# Substitutions in a minibinder against a Clostridiaceae HEAT repeat protein

The surface covered by the binder is a helical patch of a HEAT repeat domain-containing protein from Clostridiaceae. It is largely polar, with acidic, basic and uncharged side chains and a few aliphatic ones.

Target sequence: MFGSSKGATTEALEKLVQKGKWDKIKKSYLNADAETKVHLAEACASAVGDDSSNVLMALLDSPEDEVKTAALKSLAKVGNDHCVSRIQQMLTSISPDKTALRGEVQTTLQALRGKQ

Starting minibinder (93 residues): KKKKKKKISEREAKRIQEELENLEKIIEKLEKKIEAIKKDGKASIAEIAEIRQLLYFVREDLEQIEQKNPENKYRAQSLIQALKQLLFELQQQ

Predicted starting complex, target first:
């Protein structure tokens, strides 16, 4: 379809992830709209490794809670011990009122610690 | 005579530095939360337990950095001492 970096589907981004096109992913999609960033977070779950984990952690800096949530879910699947400190940092900053997001953070941390 | 086993790649050194920065930020934020708790007393038992568990895990990560990276050994040791003090202060709550 169009070659726009915004609005990429999860499957299109999975191809980039599988091909290891991390520089393109960082340049074209980390600052995209929220929907694309959710798709990117989902796509990163298809690869295990530092590059995938680093993109997912960068997505945690996004202002949109839905992007943070998608990134946390993928980190629970493919993250490692080095992700834990970044995710723990969220507990120090998230409002107590955001119970769903805080719950997701805790679930992700439990998954990561259980793997190690 | 060459010393080789201690050589860490630039990629791994950068990763260790980034992890150390994240751990330091966590300690700084938890220090402020503990100070607020000491002044206001507004933390639940569950929140205090959560902070303690975070401090425990951060200490473990810092100890691994201390062992793996001589260039960051003293910084890691300094953060471990600050963290131990925070654990002591939190225990008093």
């Amino acid at each position: 379809m169009f070659g726009s970096s915004k609005g990429a589907t999860t499957e299109a981004l999975e191809k980039l992830v599988q091909k290891g096109k991390w520089d393109k992913i960082k340049k074209s999609y980390l600052n995209a709209d929220a929907e694309t960033k959710v798709h990117l977070a989902e796509a990163c779950a298809s690869a295990v490794g530092d590059d995938s984990s680093n993109v997912l952690m960068a997505l945690l800096d996004s202002p949109e809670d839905e992007v943070k949530t998608a990134a946390l879910k993928s980190l629970a699947k493919v993250g490692n011990d080095h992700c834990v400190s970044r995710i723990q940092q969220m507990l120090t900053s998230i409002s107590p009122d955001k119970t769903a997001l805080r719950g997701e953070v805790q679930t992700t941390l439990q998954a990561l610690r259980g793997k190690q | 005579k060459k010393k080789k086993k201690k050589k860490i790649s630039e990629r791994e050194a950068k990763r260790i530095q980034e992890e150390l920065e994240n751990l330091e930020k966590i300690i700084e934020k938890l220090e402020k939360k503990i100070e607020a708790i000491k002044k206001d007393g507004k933390a639940s038992i569950a929140e205090i337990a959560e902070i303690r568990q975070l401090l425990y895990f951060v200490r473990e990560d810092l100890e691994q950095i201390e062992q793996k990276n001589p260039e960051n050994k003293y910084r890691a040791q300094s953060l471990i001492q600050a963290l131990k003090q925070l654990l002591f202060e939190l225990q008093q709550q």

No binding was measured, and all structures and outcomes described here are computational predictions. Each substitution was made in the best design so far, termed the template, and compared with it. The starting design was the first template.

## Trial 1. K29F

Predicted binding of the K29F variant was weaker than that of the template. An aromatic ring replaced a flexible, charged lysine in helix 1 of the binder. Neither design could be placed reliably on the target, so contacts could not explain the difference.

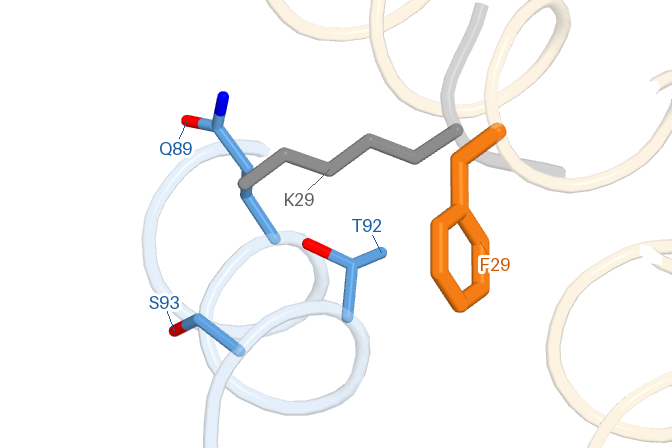
K29F near target Gln89, Thr92 and Ser93, with the old side chain in gray, the new one in orange and target residues in blue. Only one of the repeated predictions is pictured each time, with dashes for its possible hydrogen bonds; the description keeps to bonds found in a majority of the models.

## Trial 2. I26L

Against the template, the I26L variant was predicted to be the weaker binder. This helix 1 substitution preserved size and hydrophobicity but moved the branch point of the side chain. The binding mode remained uncertain, leaving no structural explanation.

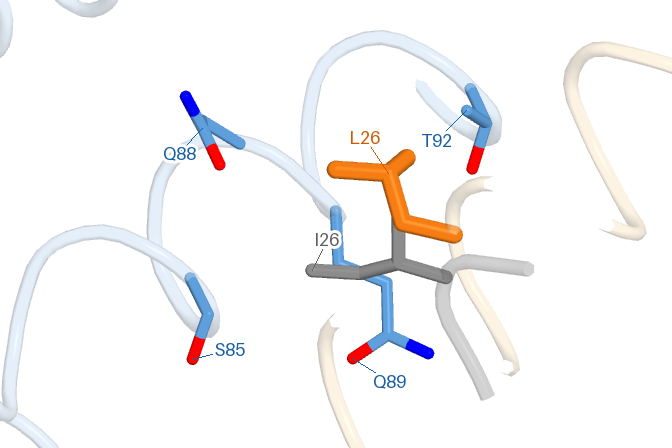
I26L with target Ser85, Gln88, Gln89 and Thr92.

## Trial 3. I26Q

I26Q lowered predicted binding relative to the template. A polar amide at this position thus also fared worse than isoleucine, although again neither model had a dependable interface to examine.

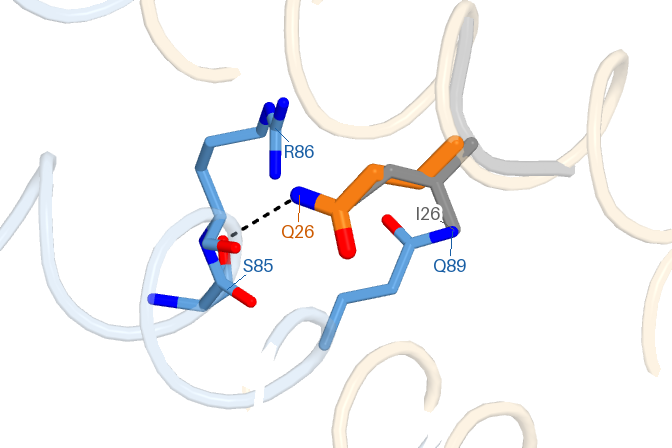
I26Q with target Ser85, Arg86 and Gln89, the old binder superposed on the new pose.

## Trial 4. L23M

The computed effect of L23M on binding was highly favorable. The starting design had lacked a well-defined position on the target, whereas the variant adopted one, with Met23 in helix 1 just grazing target Ser85. So marginal a contact hardly explained the gain. The flexible, unbranched methionine may instead have helped the binder's helices settle into an arrangement that suited the target. The L23M variant became the template.

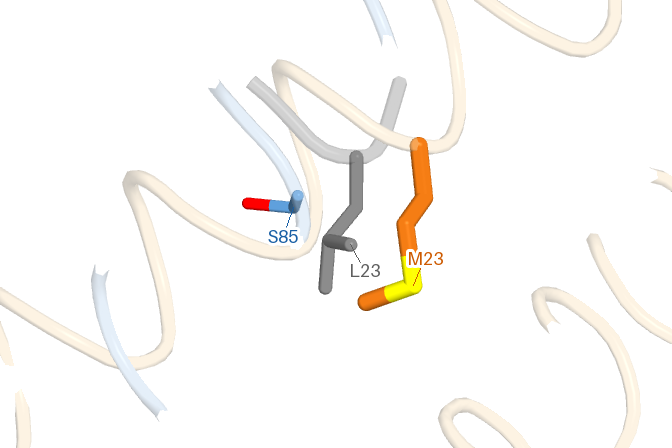
L23M beside target Ser85.

## Trial 5. E12L

Modelled in complex with the target, the E12L variant seemed to bind about as well as the template. Neither glutamate nor leucine at this helix 1 position touched the target consistently, which probably explained why the charge was dispensable. The substitution was not retained.

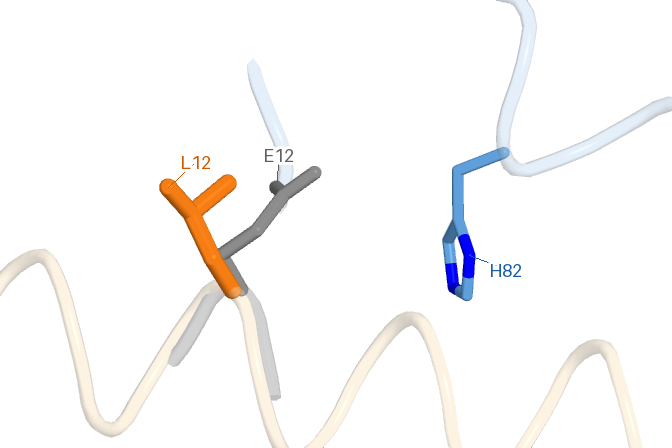
E12L with target His82.

## Trial 6. D61E

The D61E variant was expected to bind less tightly than the template. Asp61, in helix 2 of the binder, formed a salt bridge with target Arg113. The longer glutamate kept it and added a hydrogen bond to target Gln88, but the pose shifted.

Binder Arg15 now lay against target Asp81, Glu18 hydrogen-bonded to target Ser85, and Glu19 rested on target Val84. Meanwhile, binder Arg11 lost its salt bridge with target Asp50, and Glu19 lost its hydrogen bond and packing with target His82. The new contacts apparently did not compensate for those surrendered.

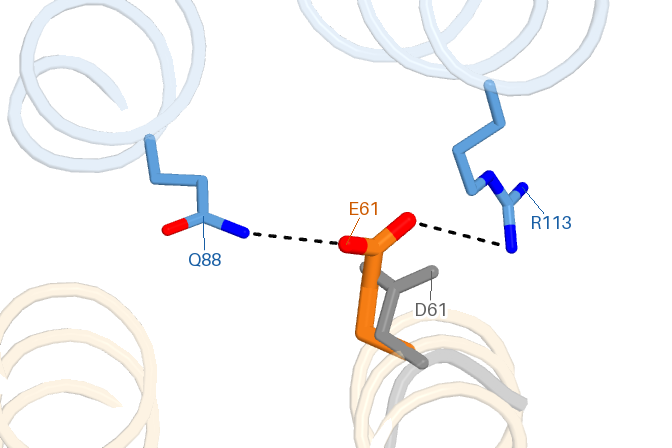
D61E with target Gln88 and Arg113, the old binder superposed on the new pose.

## Trial 7. L54V

Predicted binding of the L54V variant was far weaker than that of the template. Leu54, in helix 2, sat against target Gln88 and Leu91, providing a nonpolar contact in a mostly polar interface. With valine, the complex was no longer well defined. The shorter, β-branched side chain probably could not fill the same space.

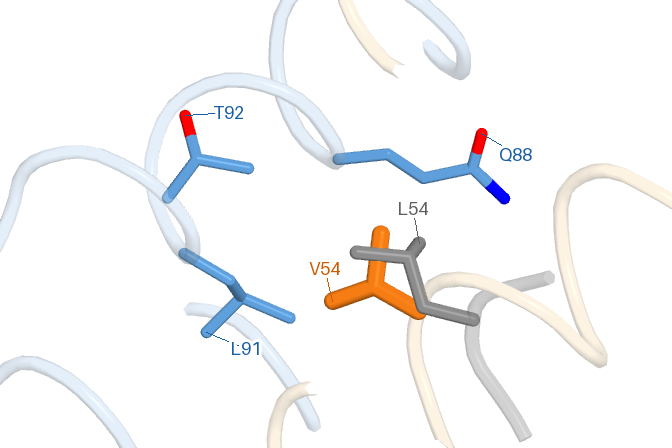
L54V with target Gln88, Leu91 and Thr92.

## Trial 8. L54M

Against the template, the L54M variant was predicted to be a much weaker binder. Methionine is hydrophobic and long enough to reach target Gln88 and Leu91, yet it too left the binder's placement uncertain. Together with the valine result, this suggested that the site depended on the particular shape of leucine.

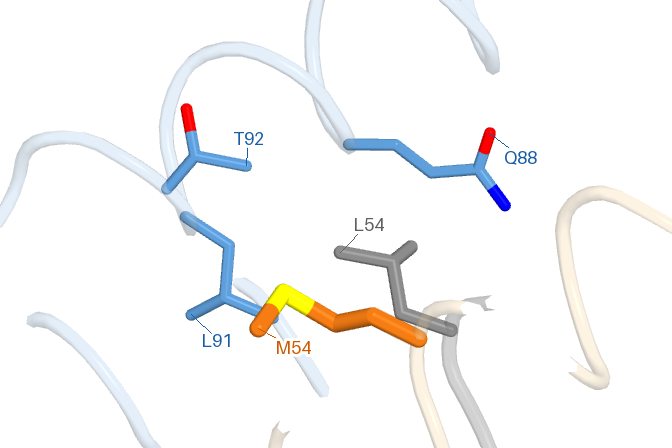
L54M with target Gln88, Leu91 and Thr92.

## Trial 9. V58A

V58A sharply lowered predicted binding relative to the template. Val58, in helix 2, only brushed target Gln88, but the alanine variant had no reliable binding mode. Direct contact seemed too slight to account for this. Valine may have supported the packing between the binder's own helices.

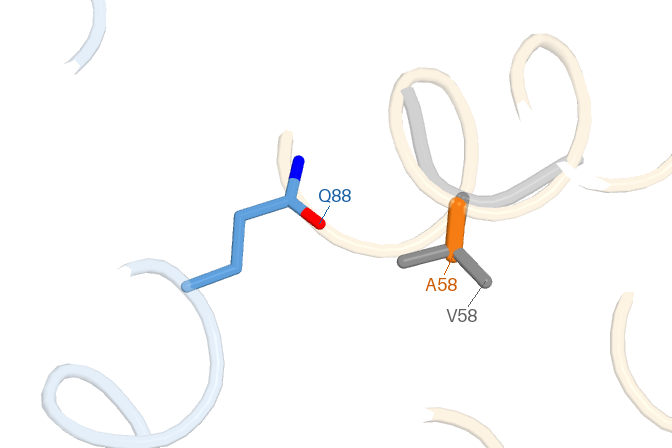
V58A with target Gln88, the variant superposed on the earlier design's pose.

## Trial 10. E50R

The computed effect of E50R on binding was highly unfavorable. Glu50, in helix 2 of the binder, formed a salt bridge with target Arg102, and the variant could not be positioned with confidence. Reversing the charge presumably turned an attraction into repulsion between arginines.

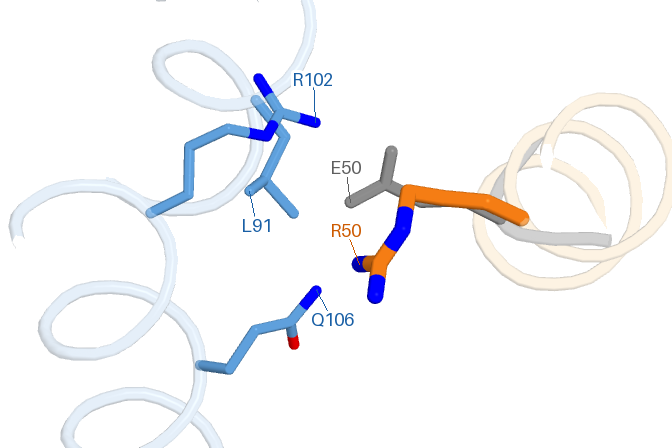
E50R with target Leu91, Arg102 and Gln106, the variant superposed on the earlier design's pose.

## Trial 11. I26Q

Modelled on the L23M template, the I26Q variant appeared to bind far more weakly than its parent. In this template, Ile26 nestled among target Gln88, Gln89 and Thr92, an arrangement that did not persist with glutamine. Although these target residues are polar, their methylene and methyl groups offer a nonpolar surface, which a compact hydrocarbon probably fitted better than a flexible amide.

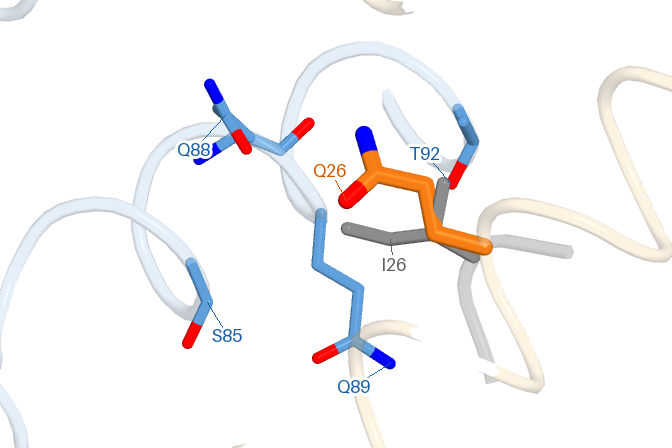
I26Q with target Ser85, Gln88, Gln89 and Thr92.

## Trial 12. K25V

The K25V variant was expected to bind about as well as the template. Lys25, in helix 1, made only glancing contact with target Gln89, whereas valine packed against it. The closer contact brought no evident benefit, suggesting a tolerant position at the rim of the interface. Lysine was kept.

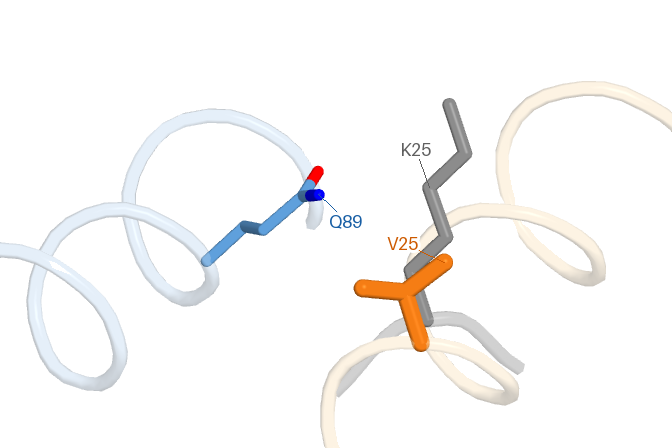
K25V beside target Gln89.

## Trial 13. N22E

Predicted binding of the N22E variant was much weaker than that of the template. Asn22, in helix 1, lay against target Ser85 and hydrogen-bonded to it, whereas the variant had no dependable pose. Glutamate is longer, charged and unable to donate a hydrogen bond from its side chain, and any of these differences could have spoiled the close pairing.

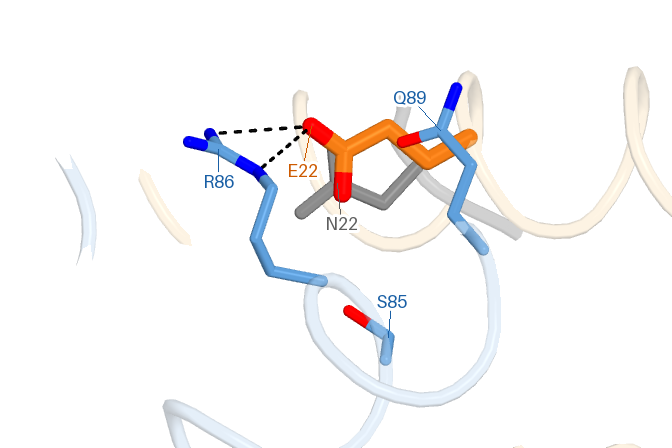
N22E with target Ser85, Arg86 and Gln89.

## Trial 14. I26L

Against the L23M template, the I26L variant was predicted to be a far weaker binder. The fit of Ile26 against target Gln88, Gln89 and Thr92 gave way to an ill-defined complex. Leucine and glutamine had now each fared worse in both backgrounds, implying that the β-branched shape of isoleucine mattered and that hydrophobicity alone was insufficient.

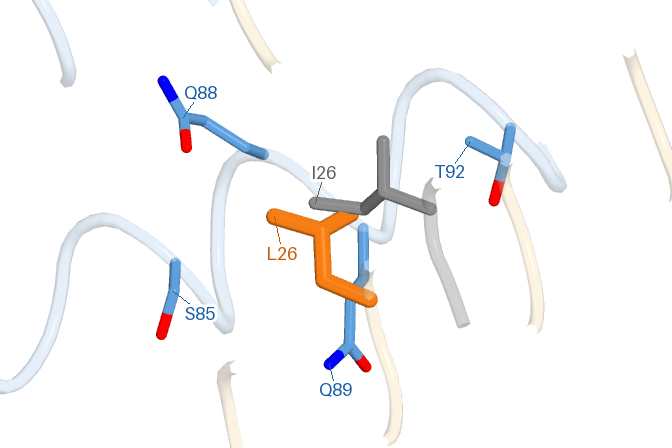
I26L with target Ser85, Gln88, Gln89 and Thr92.

## Trial 15. E12G

E12G greatly lowered predicted binding relative to the template. Binder Glu12 had no persistent contact with the target, yet glycine left the docking unresolved. Since leucine had been tolerated, the likely cause lay in the backbone. Glutamate and leucine both favor helices, whereas glycine may have loosened the stretch of helix 1 that presented Arg11 and Arg15 to target Asp50.

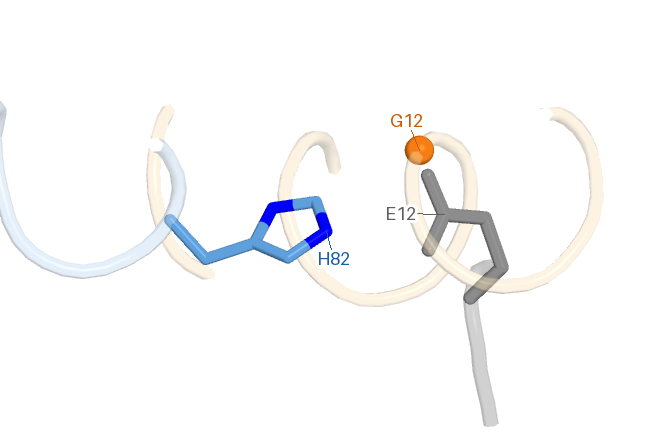
E12G with target His82, the variant superposed on the earlier design's pose.

## Trial 16. R15K

The computed effect of R15K on binding was favorable. Arg15, in helix 1, formed a salt bridge with target Asp50 and both hydrogen-bonded to and leaned on target His82. Lysine preserved the salt bridge and the packing, while its hydrogen bond to His82 involved the backbone. Elsewhere, the salt bridge between binder Asp61 and target Arg113 disappeared.

The slimmer cation may have fitted better between Asp50 and His82, although the contacts did not clearly account for the gain. The L23M + R15K variant became the template.

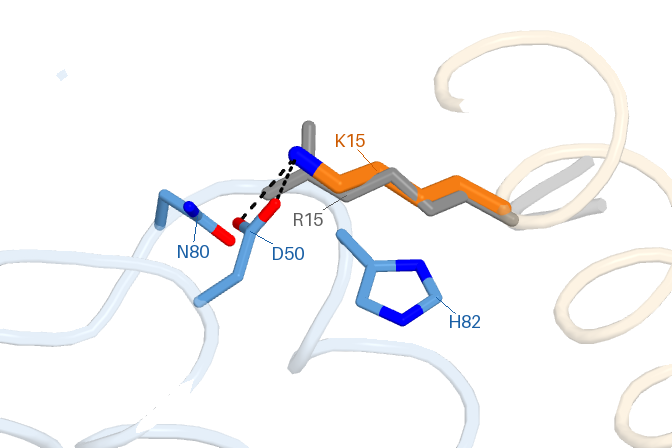
R15K with target Asp50, Asn80 and His82.

## Trial 17. D61H

In the modelled complex, the D61H variant seemed to bind far more weakly than the template. Asp61 now only skimmed target Val84 and Gln88. Histidine made a similarly faint contact with target Ser85, and binder Leu30 lost its packing against target Thr92. As with glutamate, a larger side chain here altered contacts some distance away, suggesting that the small aspartate let the binder seat itself more favorably.

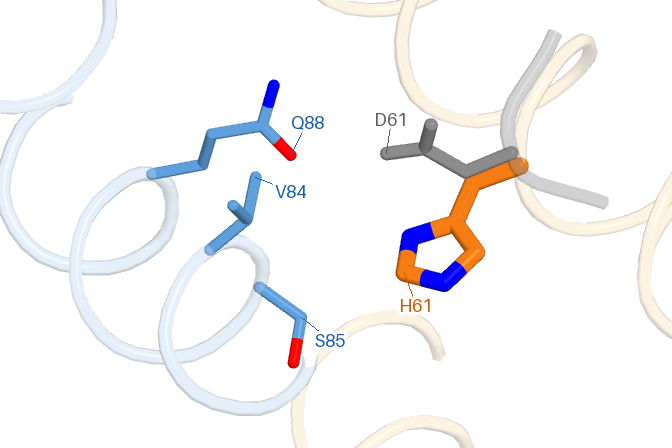
D61H with target Val84, Ser85 and Gln88.

## Trial 18. E19D

The E19D variant was expected to bind less tightly than the template. Glu19, in helix 1, hydrogen-bonded to target His82 and rested against it. Aspartate kept both interactions and added a hydrogen bond to target Ser85, while binder Glu12 gained one to His82. However, binder Glu18 lost its hydrogen bond and packing with His82. The shorter side chain probably rearranged this network unfavorably, and aspartate's lower helix propensity may have contributed.

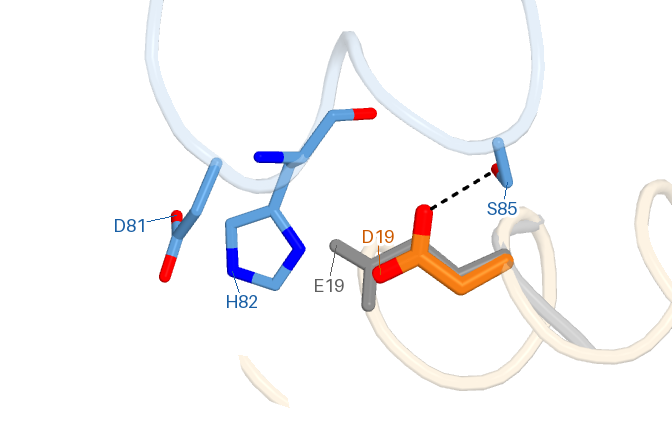
E19D with target Asp81, His82 and Ser85.

## Final design

The best design carried L23M + R15K. It was predicted to bind far better than the starting design, with a confidently modelled interface.

Final sequence: KKKKKKKISEREAKKIQEELENMEKIIEKLEKKIEAIKKDGKASIAEIAEIRQLLYFVREDLEQIEQKNPENKYRAQSLIQALKQLLFELQQQ

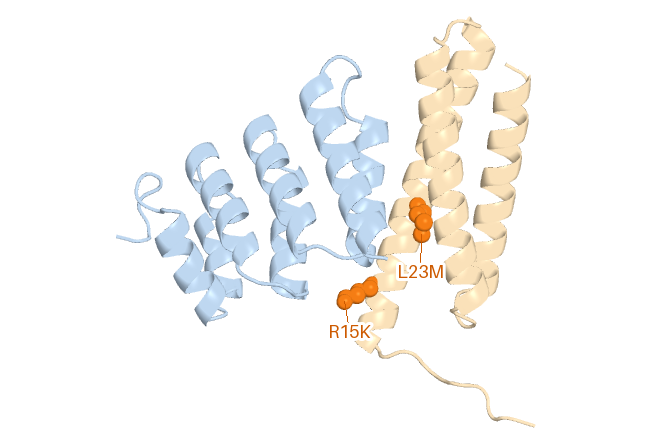
The final complex, with the target in pale blue, the binder in pale orange and side chains that differ from the start as orange spheres.

## What the predictions favored at this surface

On helix 1 of the binder, the predictions favored positive charges at positions 11 and 15 facing target Asp50, with lysine preferred at 15. Binder Lys15, Glu18 and Glu19 surrounded target His82, and the small, neutral Asn22 paired with target Ser85. Further along, binder Ile26 fitted against target Gln88, Gln89 and Thr92, while Lys29, Leu30 and Lys33 also covered Thr92.

On helix 2, they favored an acidic Glu50 opposite target Arg102 and Leu54 against target Gln88 and Leu91. Binder Phe57 lay against target Arg113, although it was never varied. Met23, Val58 and Asp61 were preferred despite scant direct contact in the later models, possibly because they shaped or seated the binder.

The predictions argued against reshaping binder Ile26 or Leu54, even conservatively, and against reversing the charge at 50. They also disfavored glutamate at 22, enlarging residue 61, shortening residue 19 or 58, and glycine at 12. Leucine at 12 and valine at 25 were tolerated without benefit. Overall, they favored close shape matching and an intact network around target Asp50 and His82 over the addition of hydrogen bonds.